User: The target is aminoacrylate peracid reductase RutC.

Target sequence: MLDIKRIETNQRMSRVVQCNGFTFLGGQTATDRTQDIKGQTAQVLAKIDNFLAQAGLDKTRILTAQVWLSDIQADFAGMNEVWDAWAPEGHAPARATVESRLAAPDLLVEITVVAAG

Starting nanobody, numbered sequentially along the chain: QVQLQESGGGLVQPGGSLRLSCAASGLISPYIIMSWYRQAPGKERELVATTRSKNGLTQYADSVKGRFTISRDNAKNTVSLQMNSLKPEDTAVYYCNLKDSINFKEYEYWGQGTQVTVSS

All structures and binding outcomes here are computed, and none has been measured.

Identify the impact of N55->T on binding strength.

Expert: Predicted binding strength increases. N55, in CDR2, has no steady target contact, whereas threonine packs against target D71. That probably outweighs the contact lost between binder F104 and target Q73. This mutant becomes the reference.

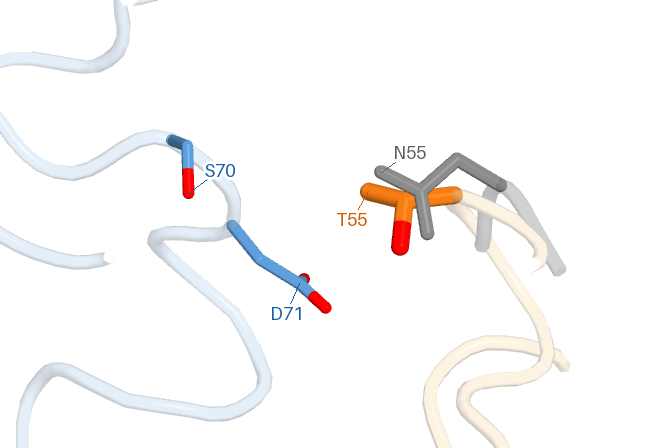
N55->T near target S70 and D71, with the old side chain gray, the new one orange and target residues blue. Throughout, dashed lines are the polar contacts of just the one model drawn; the discussion ignores those that don't recur across predictions.

User: Does I33->N + R52->S + L57->I reduce affinity?

Expert: Yes, predicted affinity falls sharply, and no reliable complex emerges. In the reference, binder I33 touches target A74, L57 touches target D106, and R52 forms salt bridges with target D71 and D75. Serine cannot replace those bridges, though all three substitutions may contribute.

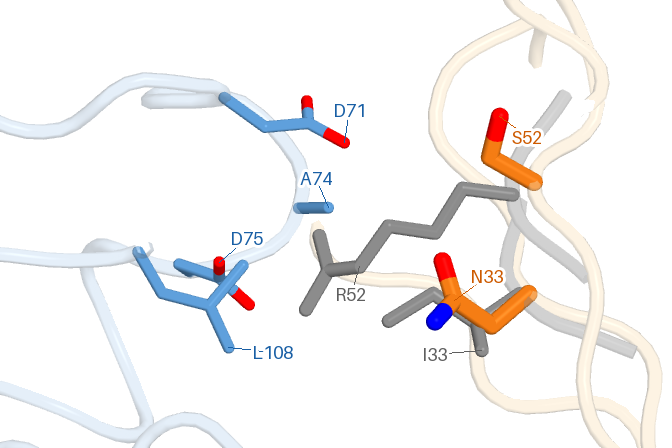
R52->S and I33->N overlaid on the reference pose, near target D71, A74 and D75.

User: Should I expect Y31->N + R52->Y + L57->E to leave binding intact?

Expert: Expect a large change for the worse, with no dependable pose. Y31, in CDR1, gives up the ring that rests on target Q73. Removing R52's positive charge and adding glutamate near target D106 probably both suit this acidic surface poorly.

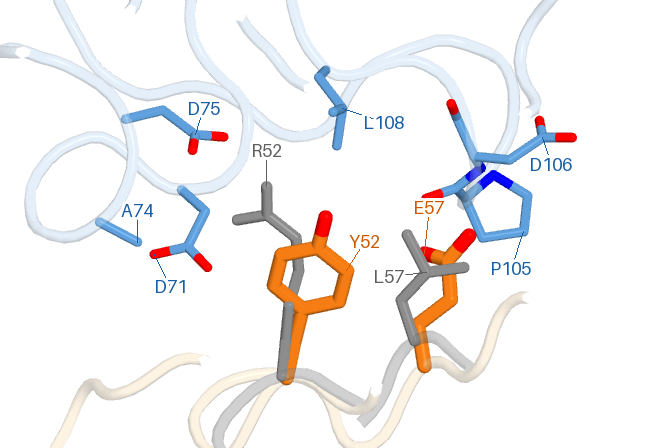
R52->Y and L57->E overlaid on the reference pose, near target D71, D75 and D106.

User: What is the net effect of F104->T?

Expert: A large predicted loss, leaving the binder's placement uncertain. F104, in CDR3, lies against target F76, and threonine is probably too small and polar to replace that aromatic contact.

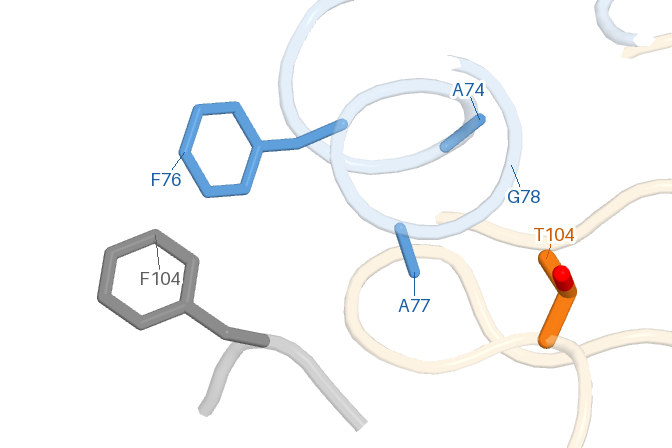
F104->T overlaid on the reference pose, near target F76.

User: How does R52->L + T55->N + S101->Q affect binding strength?

Expert: Predicted strength drops steeply, and the complex is unresolved. The mutant removes R52's charge, the threonine touching target D71, and the CDR3 serine that hydrogen-bonds to target Q73's backbone. Their separate costs are unknown.

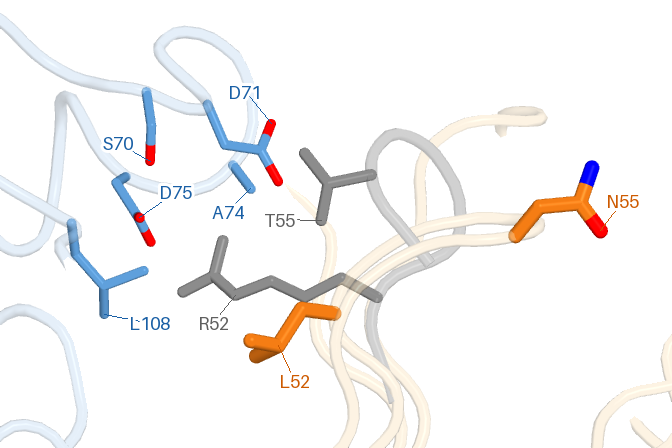
R52->L and T55->N overlaid on the reference pose, near target S70, D71 and D75.

User: Does T55->S + Q59->R + F104->M weaken binding?

Expert: Yes, greatly, in a prediction that yields no trustworthy pose. Binder Q59 normally hydrogen-bonds to target R33's backbone and touches T34, so arginine there might meet charge repulsion. Losing T55's methyl group or F104's ring could also matter.

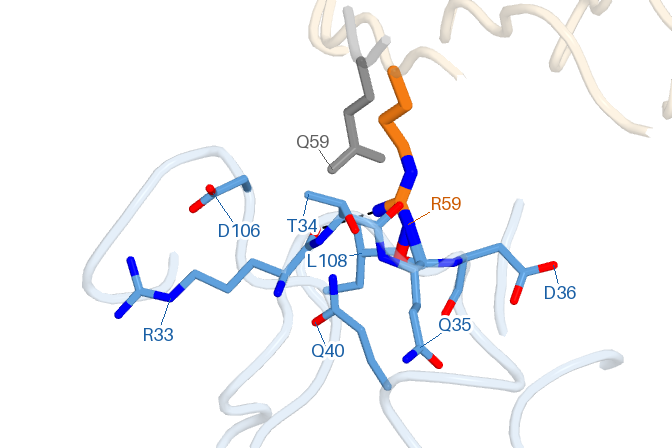
Q59->R near target R33 and T34.

User: Would R52->H preserve binding or change it?

Expert: Predicted binding becomes far worse, with no clear docking position. This substitution isolates R52, which bridges target D71 and D75 and packs on L108. Histidine is shorter and mostly neutral, suggesting that reach and positive charge matter here.

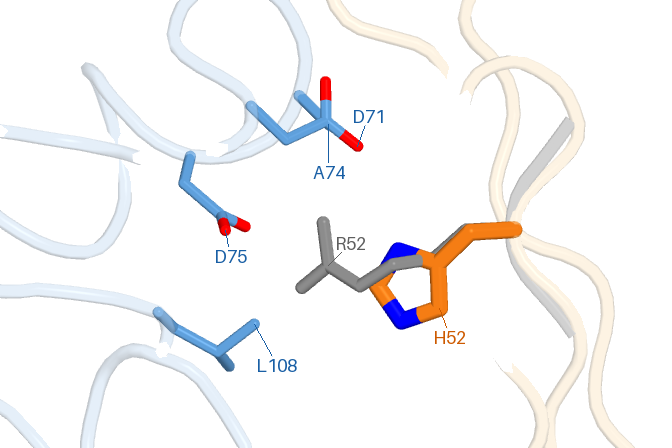
R52->H overlaid on the reference pose, near target D71, D75 and L108.

User: What is the net effect of I33->Y?

Expert: A large computed loss. Tyrosine keeps the contact with target A74 and adds a hydrogen bond to D75. However, binder Y31, T55 and S101 lose their packing on target Q73, D71 and A74, respectively. The bulky ring may displace its neighbors.

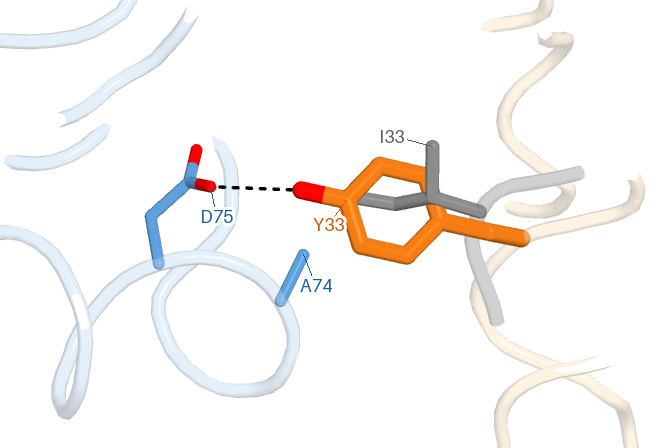
I33->Y near target A74 and D75.

User: Identify the impact of S101->T.

Expert: Predicted binding strength decreases. Serine hydrogen-bonds to target Q73's backbone and packs on A74, while threonine swaps those roles. Its branched side chain may fit less comfortably, though the contacts alone don't explain the decline.

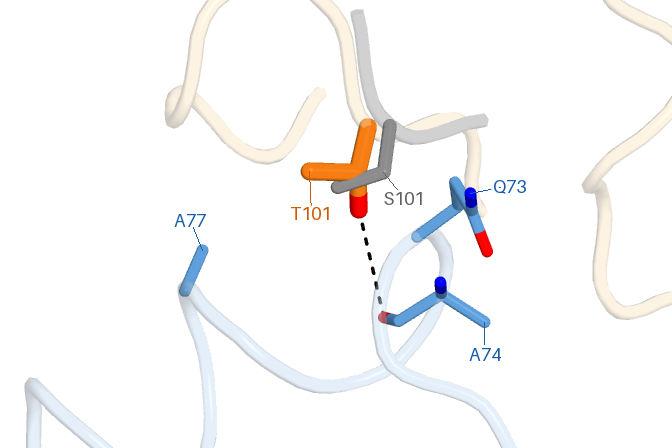
S101->T near target Q73 and A74.

User: Does L57->Q + I102->T reduce affinity?

Expert: Yes, predicted affinity is much lower. Glutamine trades leucine's packing on target D106 for hydrogen bonds to target S70 and the P105 and L107 backbones. Binder S101's backbone partner shifts from target Q73 to A74, while position 102 makes no steady contact either way. The new bonds may not repay the cost of burying polar groups.

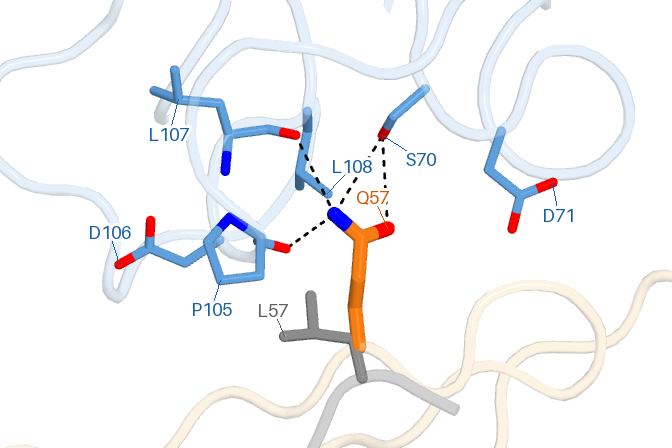
L57->Q near target S70, P105, D106 and L107.

User: Should I expect L57->S + K99->G to change binding?

Expert: Expect it to worsen greatly, with no convincing complex. Serine offers little to replace L57's packing on target D106. Binder K99 only grazes target D36, but glycine could loosen CDR3, so either substitution may be responsible.

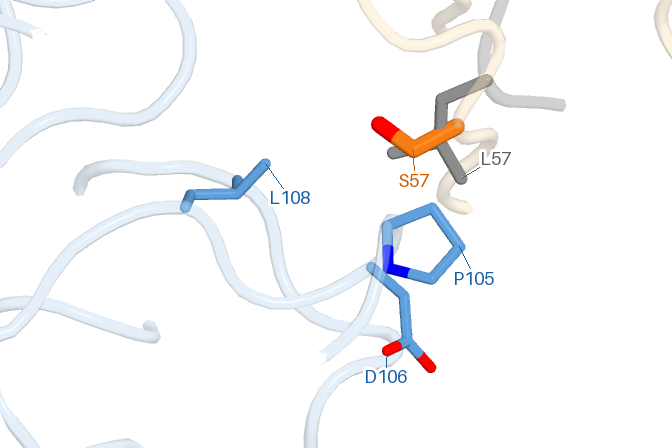
L57->S overlaid on the reference pose, near target P105, D106 and L108.

User: What is the net result of Y31->R + L57->N?

Expert: A heavy predicted loss, without a reliable binding arrangement. The ring against target Q73 and the leucine against target D106 both give way to polar side chains, plausibly weakening the packing in both places.

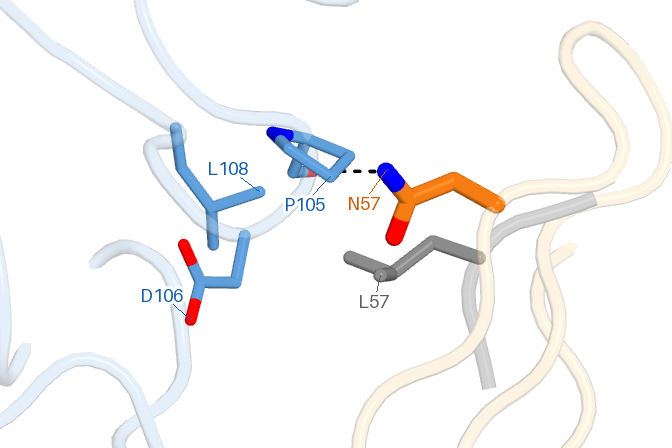
L57->N overlaid on the reference pose, near target P105, D106 and L108.

User: What does I33->H + K54->R + S101->Y do to binding strength?

Expert: Predicted strength increases, making this the reference. H33 hydrogen-bonds to target D71, replacing isoleucine's contact with A74. R54 keeps lysine's salt bridge to target E99 and also packs on D71. Y101 exchanges serine's hydrogen bond for packing across target Q73 and A74.

Nearby, binder N103's backbone bonds to target Q73, F104 reaches target I72, and T55 shifts from target D71 to S70, although Q59 loses its bond to target R33. Fuller coverage of this patch probably helps, but no single substitution can take the credit.

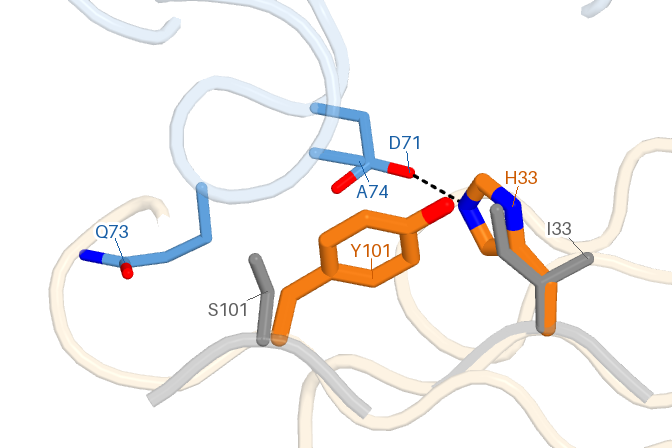
S101->Y and I33->H near target D71, Q73 and A74, with the old binder overlaid on the new pose.

User: Does I32->V + D100->N reduce affinity?

Expert: No, predicted affinity increases, and both substitutions join the reference. Neither position steadily touches the target before or after, but binder Y31 gains packing and a hydrogen bond with target E99. The pair may reposition the loops, and removing a negative charge may suit the acidic target surface.

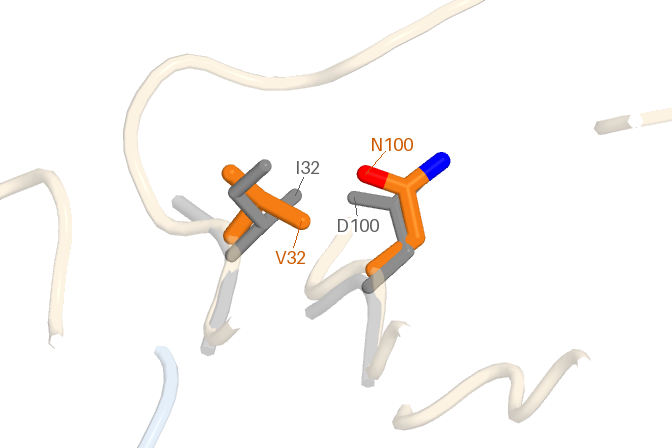
I32->V and D100->N, with no target residue close enough to draw.

User: Should I expect P30->E + T58->L + E106->L to leave binding intact?

Expert: Yes, predicted binding stays about the same. All three binder positions lack steady target contacts, with old or new side chains. Binder Y31 gains a contact with target I72 without evident benefit, so the reference stands.

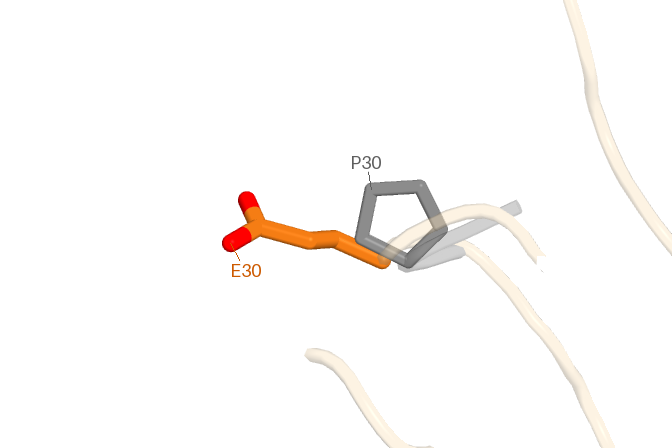
P30->E, with no target residue close enough to draw.

User: What is the net effect of Y31->F + I102->F?

Expert: A predicted loss. F31 still packs on target Q73 but loses tyrosine's contacts with D71 and E99, including the hydrogen bond. Position 102 only brushes target Q73 either way, and binder L57 loses target P105. The missing hydroxyl is a likely cause, though it is not isolated.

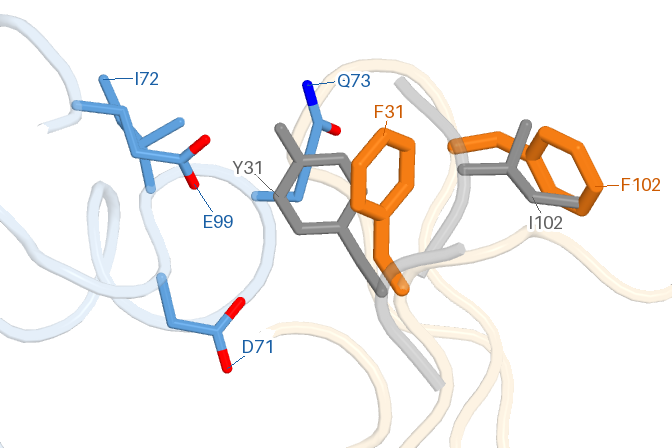
Y31->F and I102->F near target D71, Q73 and E99.

User: Identify the impact of Y101->L.

Expert: Predicted strength falls drastically, and the pose becomes uncertain. Tyrosine spreads across target Q73 and A74, and branched leucine probably cannot reproduce that flat contact in this arrangement of the loops.

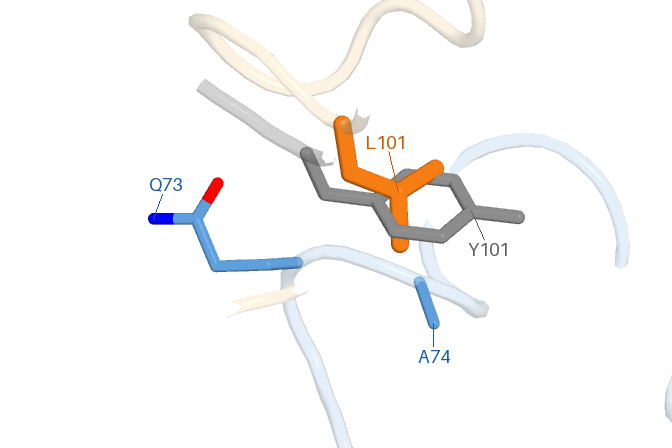
Y101->L overlaid on the reference pose, near target Q73 and A74.

User: Does R52->N + Y101->F lower affinity?

Expert: Yes, predicted affinity is far lower. F101 retains the packing on target Q73 and A74. N52 hydrogen-bonds to target D71 but loses arginine's salt bridges to D71 and D75 and its contact with L108. That makes position 52 the likelier cause, consistent with R52->H.

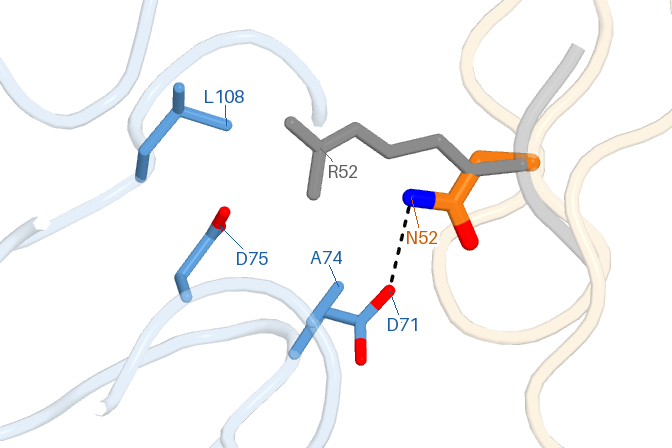
R52->N near target D71, D75 and L108.

User: Which design is best overall, and what does this target want?

Expert: The best carries I32->V + I33->H + K54->R + N55->T + D100->N + S101->Y. It is predicted to bind far better than the starting nanobody, with a confidently modelled interface.

Its sequence: QVQLQESGGGLVQPGGSLRLSCAASGLISPYVHMSWYRQAPGKERELVATTRSRTGLTQYADSVKGRFTISRDNAKNTVSLQMNSLKPEDTAVYYCNLKNYINFKEYEYWGQGTQVTVSS

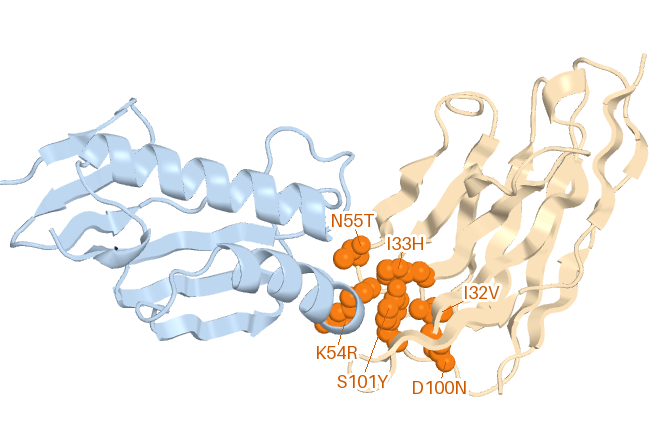
The final complex, with the target pale blue, the binder pale orange and side chains that differ from the start as orange spheres.

The predictions favor positive charges and hydrogen-bond donors facing target D71, D75 and E99. Binder R52 bridges the two aspartates, R54 pairs with E99, H33 bonds to D71, and Y31's hydroxyl reaches E99. They also favor aromatic rings at binder positions 31, 101 and 104, covering the target's helical stretch from I72 to F76. Alongside these, a compact threonine at 55 rests on target S70, and leucine at 57 packs on target P105 and D106.

They disfavor replacing R52, trading the rings at 101 or 104 for nonaromatic side chains, and putting tyrosine at 33. Polar replacements for L57 also fare poorly, though they appear only alongside other substitutions. Extra hydrogen bonds do not appear worthwhile when they cost existing packing or salt bridges.